Client: The target is a DUF4304 domain-containing protein from Acidobacteriota: MPLDPLEQRTDPQEALEEFWGVAFPILARQERERASAILEAWVAAWKGKQRVVNLTRSNHGAFLHFAQFMDGAWVQAFTFIASRKEGVSLRGPDPDRLRRAHKLRRHRVDSGPLDKLYEAWSAHPEARDAGHAVEFFIHETPDETWEACLTETLQCLGS

The starting design is a 63-residue minibinder: MSEEDRLFDFIEEASGNVEETKDKGRIAKIRAVAEEVLKHSDDPDLIFEANVLLRAIEAIEAQ

Predicted complex (target, then binder):
Amino acid sequence: MPLDPLEQRTDPQEALEEFWGVAFPILARQERERASAILEAWVAAWKGKQRVVNLTRSNHGAFLHFAQFMDGAWVQAFTFIASRKEGVSLRGPDPDRLRRAHKLRRHRVDSGPLDKLYEAWSAHPEARDAGHAVEFFIHETPDETWEACLTETLQCLGS
Amino acid sequence: MSEEDRLFDFIEEASGNVEETKDKGRIAKIRAVAEEVLKHSDDPDLIFEANVLLRAIEAIEAQ
């Protein structure tokens, strides 16, 4: 079954603005301009009918989800997280969970692109182990790594 | 297996079957679980899937 509720896009800029409202006070003042530029670049690059940017909130902060339509299903590829306790970060991808979701839903989605992206992101020294995924924190990840990760993401996930 | 993994499995299985689910009590249970996830979880995959499930339920109920 297609995920029709996600085909009706939230406005990516509205999602980003809401996420930023939570992230701004968490970030050190000297990091705010850089973090804003990073977020704007990632949202601007995540374009097309097959791509959405969604915001959710919880007790722990805000989540800016980046999803792509792949093989008949919407797949969350990675998420920016604004956590009041842990800081502002990028987490993903999780190919193990994609494979588990395929099994449970009896849908076939090729996890290969997420496997390749996980491997590429994991190769960076700033990548932190986040269980089944990796995570990059704004305060410890230089601009060169953000640029490389975005390039790797667009190469692995196509379109 | 962690609680987050069990919740993820529950939500994914529910999402795969929700359109075929005719029992209103079961739909209410599924909705309640997804709503609790959105309130309390710090797991981005779980939150994403819970939101998708809730939107699917809303679409079914609007028919």
């Amino acid at each position: 079954m297609p995920l029709d509720p996600l085909e009706q896009r939230t406005d990516p800029q509205e999602a980003l603005e809401e996420f930023w409202g939570v992230a701004f006070p968490i970030l050190a003042r000297q990091e705010r301009e850089r973090a804003s530029a990073i977020l704007e670049a990632w949202v601007a690059a995540w374009k097309g009918k097959q791509r959405v940017v969604n915001l959710t909130r919880s007790n722990h902060g805000a989540f800016l989800h980046f999803a792509q339509f792949m093989d008949g299903a919407w797949v969350q590829a990675f998420t920016f997280i604004a956590s009041r306790k842990e800081g502002v970060s990028l987490r993903g991808p999780d190919p193990d969970r994609l494979r588990r979701a395929h099994k449970l839903r009896r849908h076939r989605v090729d996890s290969g692109p997420l496997d390749k992206l996980y491997e590429a992101w994991s190769a960076h020294p700033e990548a932190r182990d986040a269980g089944h995924a990796v995570e990059f924190f704004i305060h410890e990840t230089p601009d060169e790594t953000w640029e490389a990760c975005l390039t790797e993401t667009l190469q692995c996930l196509g379109s | 297996m962690s609680e987050e993994d069990r919740l993820f499995d529950f939500i994914e299985e529910a999402s795969g079957n929700v359109e075929e689910t005719k029992d209103k009590g079961r739909i209410a249970k599924i909705r309640a679980v997804a709503e609790e996830v959105l309130k309390h979880s710090d797991d981005p995959d779980l939150i994403f899937e819970a939101n998708v499930l809730l939107r699917a339920i809303e679409a079914i109920e609007a028919q």

Where does it sit?

Consultant: Binder helix 3 lies across target strands bearing Phe63, His65 and Gln76. Helix 1 meets the target's helical stretch from Arg97 to Arg105, and the end of helix 2 hydrogen-bonds to target Asn59 and His60. All structures and outcomes here are computed, with no experiment to confirm them.

Client: Call the running best the template. For the first trial, rate p.His40Ser with p.Asp45Asn as positive, negative or null for affinity.

Consultant: Null, the prediction says, so the template stays. Binder position 40 keeps its backbone hydrogen bond to target His60. Binder Asn45 still hydrogen-bonds to target Gln76, but sheds both a salt bridge with target Arg97 and repulsion from target Asp94. Those changes may cancel.

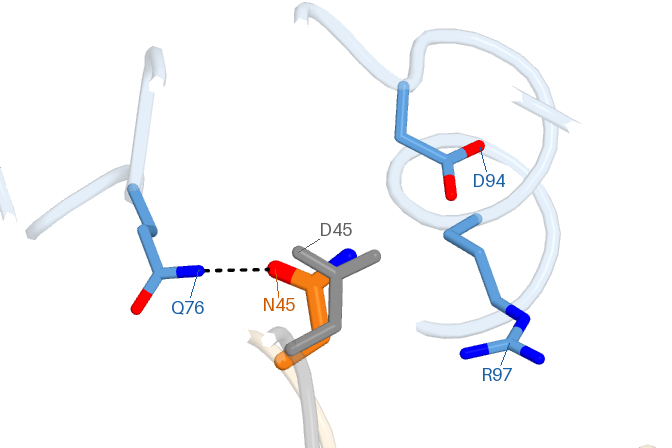
The p.Asp45Asn site, with the old side chain gray, the new one orange, and target Gln76, Asp94 and Arg97 blue. Each close-up shows one of several predicted models, with close polar atoms joined by dashes; some don't hold up in repeat predictions, and the text doesn't count them.

Client: Give me a call on p.Phe8Trp with p.Ala56Met: keep, cut or indifferent?

Consultant: Cut; predicted binding worsens. Binder Met56 reaches target Pro5, but Trp8 loses phenylalanine's contact with target Ala101, and helix 1 loses salt bridges to target Arg97 and Arg105. The larger ring may unsettle that helix.

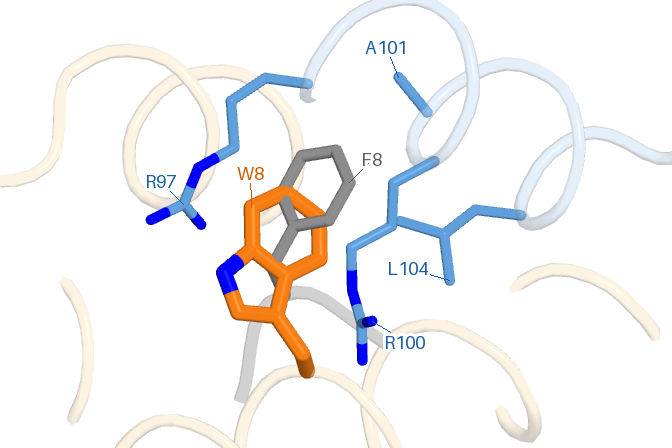
The p.Phe8Trp site with target Arg97, Arg100, Ala101 and Leu104.

Client: Does the variant with p.Asp9Trp and p.Arg55Trp bind less or more avidly than the template?

Consultant: Far less avidly, as modelled. Binder Asp9 pairs with target Arg100, and binder Arg55 rests against target Pro5. With bulky tryptophans at both positions, the binder cannot be placed reliably, and either could be responsible.

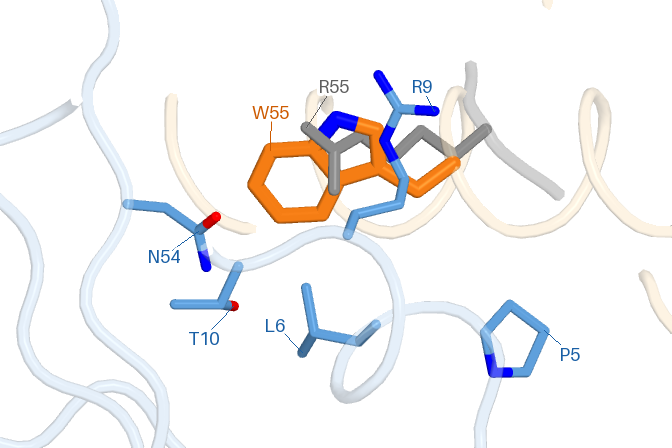
The p.Arg55Trp site with target Pro5, Leu6 and Arg9.

Client: With p.Glu19Arg and p.Ser41Pro, would the binder lose grip?

Consultant: Yes, its grip is expected to loosen. Binder position 19 loses contact with target Met1. In the binder's loop, Pro41 lacks serine's backbone hydrogen bond to target Ser58, perhaps because proline restricts the backbone and has no amide hydrogen.

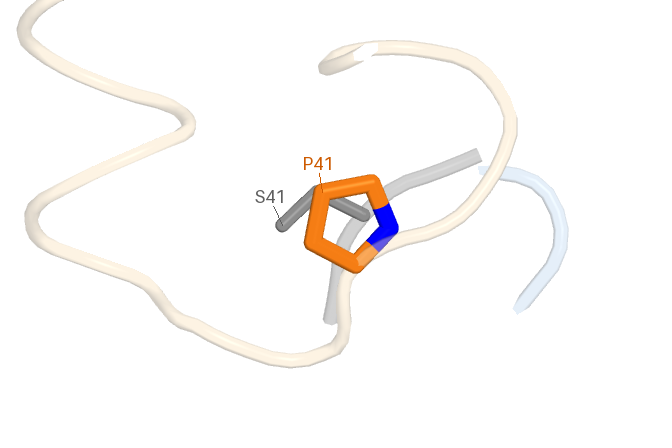
The p.Ser41Pro site in close-up.

Client: Is p.Pro44Leu with p.Val52Met harmful or helpful?

Consultant: Harmful, by prediction. Binder Pro44 nestles among target Phe63, Thr79, Ile81 and Arg91, while binder Val52 touches target Leu3. The larger replacements may not fit, but the variant's placement is too uncertain to tell.

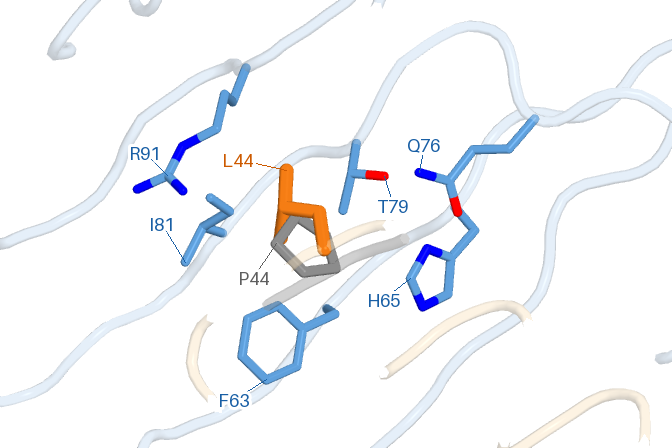
The p.Pro44Leu site with target Phe63, Thr79, Ile81 and Arg91.

Client: How would you rate p.Pro44Tyr alone for affinity?

Consultant: Negative, in the prediction. Again no dependable arrangement emerges, this time from replacing binder Pro44 alone. Its compact, rigid ring probably suits both that hollow and the start of helix 3.

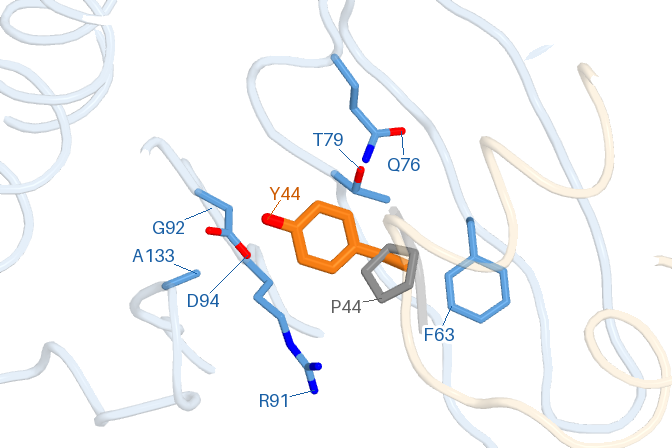
The p.Pro44Tyr site with target Phe63, Gln76, Thr79 and Arg91.

Client: Keep, cut or indifferent for p.His40Asp with p.Ala56Met?

Consultant: Keep; predicted binding improves, and both enter the template. Binder Asp40 retains the backbone bond to target His60 and adds a hydrogen bond to target Asn59. Binder Met56, like the alanine, makes no lasting contact, and binder Asn51 leaves target Thr56. The added bond may help, but neither mutation is tested alone.

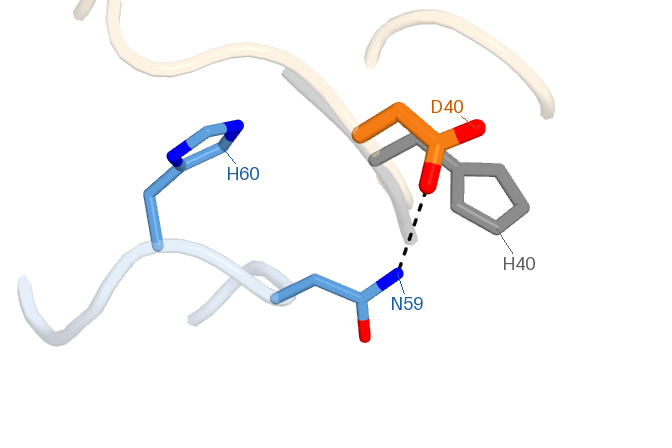
The p.His40Asp site with target Asn59 and His60.

Client: Would p.Glu12Asp with p.Leu46Ala make it bind less or more avidly?

Consultant: Far less avidly, according to the prediction. In the template, binder Glu12 leans on target Leu104 and binder Leu46 only grazes target Arg97. The variant has no trustworthy placement. Aspartate favors helices less and alanine removes hydrophobic bulk, so the binder's own fold might suffer.

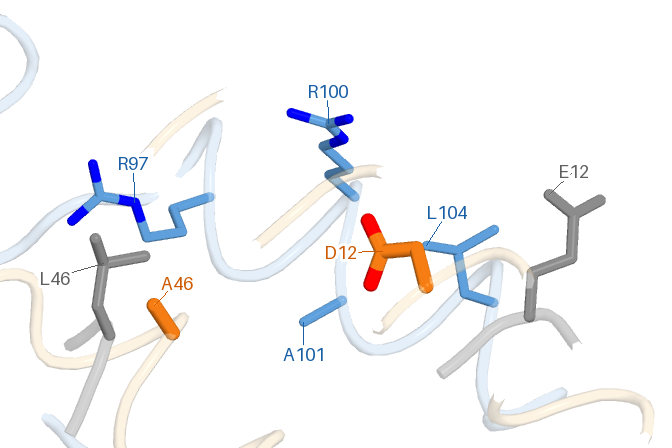
The p.Glu12Asp and p.Leu46Ala variant overlaid on the template's placement, with target Arg97, Arg100, Ala101 and Leu104.

Client: Would p.Glu4Pro cost it any grip?

Consultant: No, its modelled grip stays about the same, and the template stands. Binder Glu4's salt bridges to target Arg97 and Arg100 disappear, as does binder Asp40's bond to target Asn59. None of these seems essential.

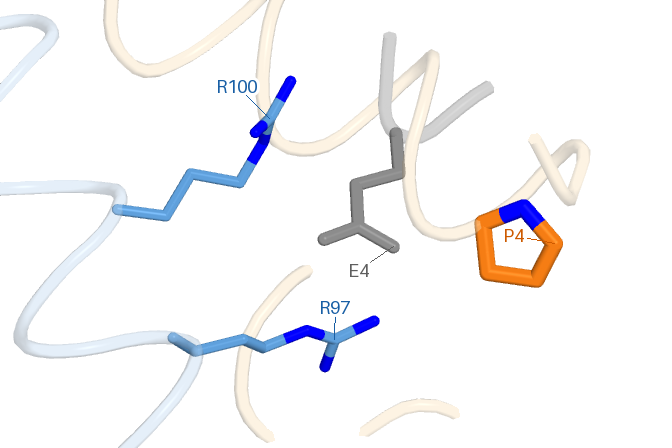
The p.Glu4Pro site with target Arg97 and Arg100.

Client: Is p.Ile47Leu harmful or helpful?

Consultant: Helpful, as computed, so it joins the template. Binder Leu47 stays against target Phe63 but releases target Thr56, which binder Leu38 now meets. Binder Leu7 reaches target Arg97 and binder Glu20 pairs with target Arg106, while some other packing is lost. Moving the side chain's branch point may let the helices settle differently.

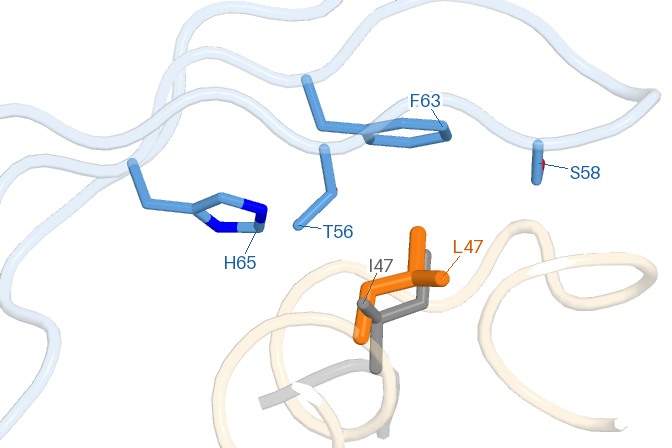
The p.Ile47Leu site with target Thr56, Ser58, Phe63 and His65.

Client: Rate p.Ser15Asp with p.Leu38Trp for affinity.

Consultant: Strongly negative, by prediction. Binder Asp15 swaps a backbone hydrogen bond for a salt bridge with target Arg106, but binder Glu20 loses its own bridge there. Binder Trp38 merely brushes target Thr56, where leucine sits snugly. The ring may be too bulky, though this trial cannot separate the mutations.

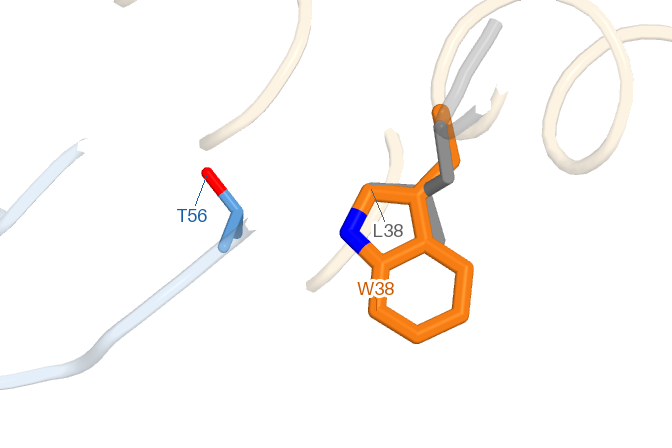
The p.Leu38Trp site with target Thr56.

Client: What is your call on p.Glu12Val with p.Leu38Met?

Consultant: Keep; computed binding improves, and the template takes both. Binder Glu12 has no stable contact by now, whereas valine fits against target Ala101, Leu104 and Arg105. Binder Met38 preserves the contact with target Thr56. Binder Asp5 and Asp9 gain salt bridges to target Arg97 and Arg100, as binder Glu4 and Leu7 lose their hold on that Arg97. A small nonpolar side chain may seat helix 1 better, but the credit belongs to the pair.

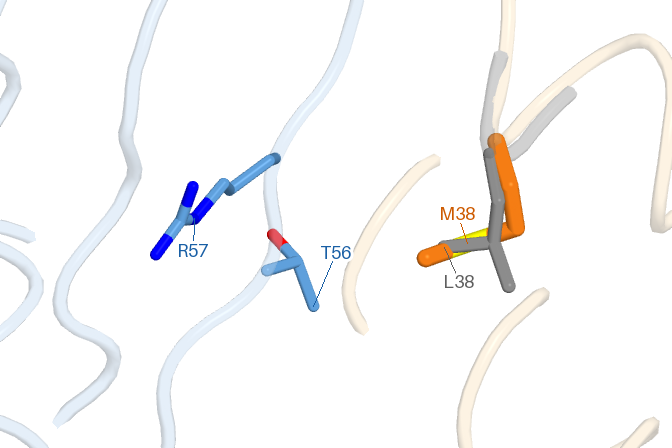
The p.Leu38Met site with target Thr56 and Arg57.

Client: Does it bind less or more avidly with p.Glu4Asp and p.Lys39Thr?

Consultant: About equally avidly, as predicted, so neither is adopted. Either acid at binder position 4 only skims target Arg97. Binder position 39 holds target Asn59 through backbone hydrogen bonds, which threonine also makes.

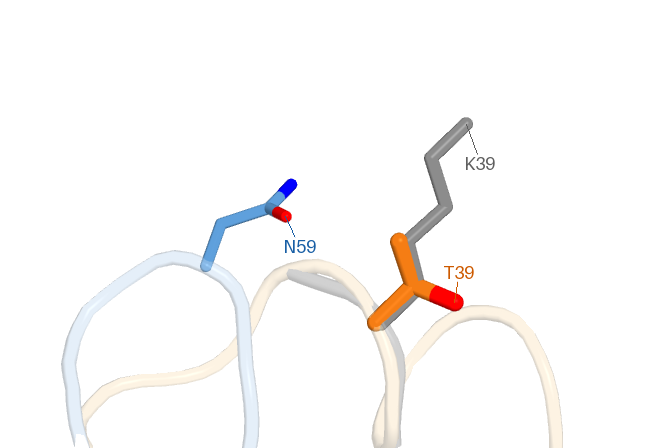
The p.Lys39Thr site with target Asn59.

Client: Would a variant with p.Glu19Tyr and p.Asp45Thr lose grip?

Consultant: No, its expected grip is much the same, and the template stays. Binder Tyr19 firms up a faint contact with target Pro2. Binder Thr45 still bonds to target Gln76 and touches target Arg97. Losing the salt bridge there may again be offset by relief from target Asp94's charge.

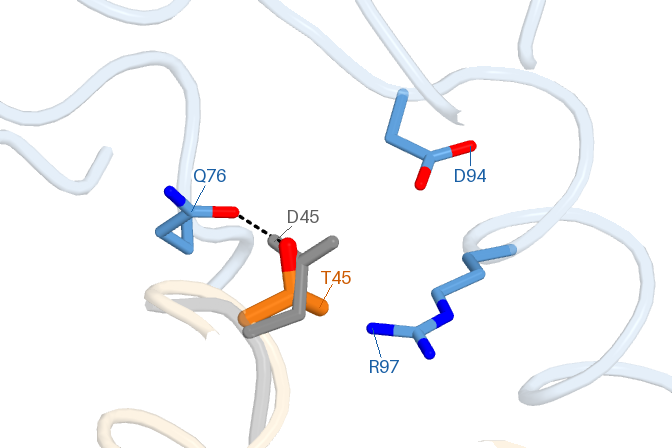
The p.Asp45Thr site with target Gln76, Asp94 and Arg97.

Client: Is p.Val12Thr harmful or helpful?

Consultant: Neither, the prediction suggests, so valine remains. Binder Thr12 keeps target Ala101 and Arg105 but loses Leu104. It gains a backbone hydrogen bond to that arginine as binder Ser15 loses its own bond there. Threonine's valine-like shape may be enough.

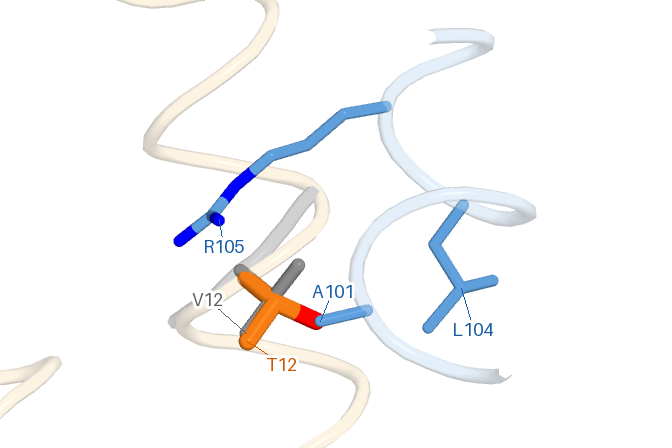
The p.Val12Thr site with target Ala101, Leu104 and Arg105.

Client: Rate p.Asp9Met with p.Leu47Tyr: positive, negative or null?

Consultant: Strongly negative for predicted affinity. Binder Met9 touches target Arg100 but cannot keep the salt bridge. Binder Tyr47 spreads beyond target Phe63 onto Thr56 and Ser58, while the binder's loop loses its bond to target Ser58 and its packing against target His60. Lost charge, crowding or both could be responsible.

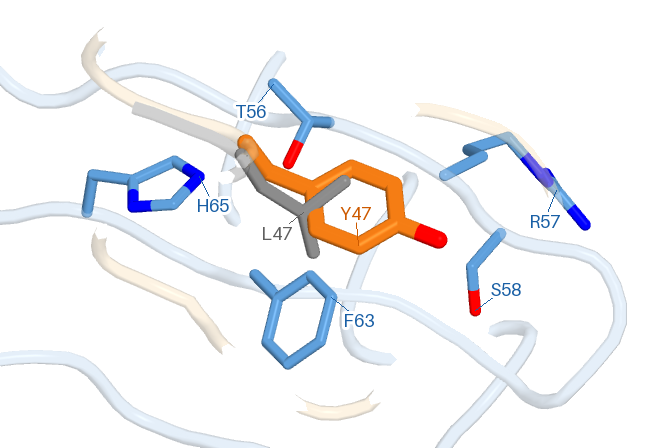
The p.Leu47Tyr site with target Thr56, Ser58 and Phe63.

Client: Which design comes out best overall?

Consultant: The one carrying p.Glu12Val, p.Leu38Met, p.His40Asp, p.Ile47Leu and p.Ala56Met. Its interface is confidently modelled, and it is predicted to bind far better than the start: MSEEDRLFDFIVEASGNVEETKDKGRIAKIRAVAEEVMKDSDDPDLLFEANVLLRMIEAIEAQ

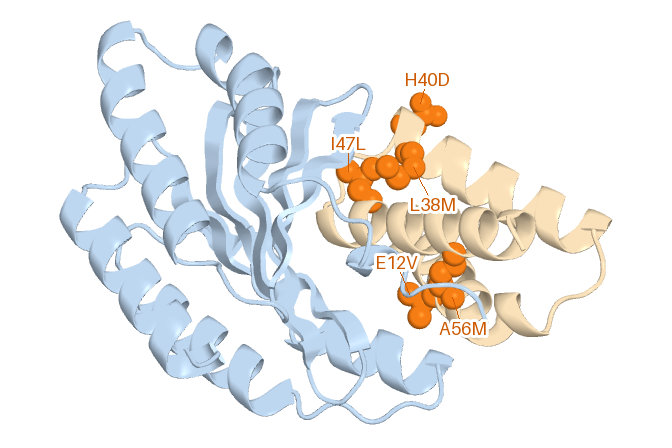
The whole final complex, target pale blue and binder pale orange, with side chains that differ from the start as orange spheres.

Client: So what does this target want from a binder?

Consultant: Against the target's strands, the predictions favor compact Pro44 and Leu47 on the binder, beside aromatic Phe48, which no trial varies. Binder position 45 suits a polar partner for target Gln76, apparently with or without charge.

Along binder helix 1, they favor Phe8 and a small branched residue at 12, with Asp5 and Asp9 facing the target's arginines. Binder position 38 suits methionine or leucine, and positions 39 to 41, with aspartate at 40, should preserve their backbone bonds to target Ser58 through His60.

They disfavor leucine or tyrosine at binder position 44. On the weaker evidence of paired mutations, they also disfavor proline at 41, shortening 12 and 46 to aspartate and alanine, removing the acid at 9, and bulkier aromatic side chains at 8, 38, 47 or 55.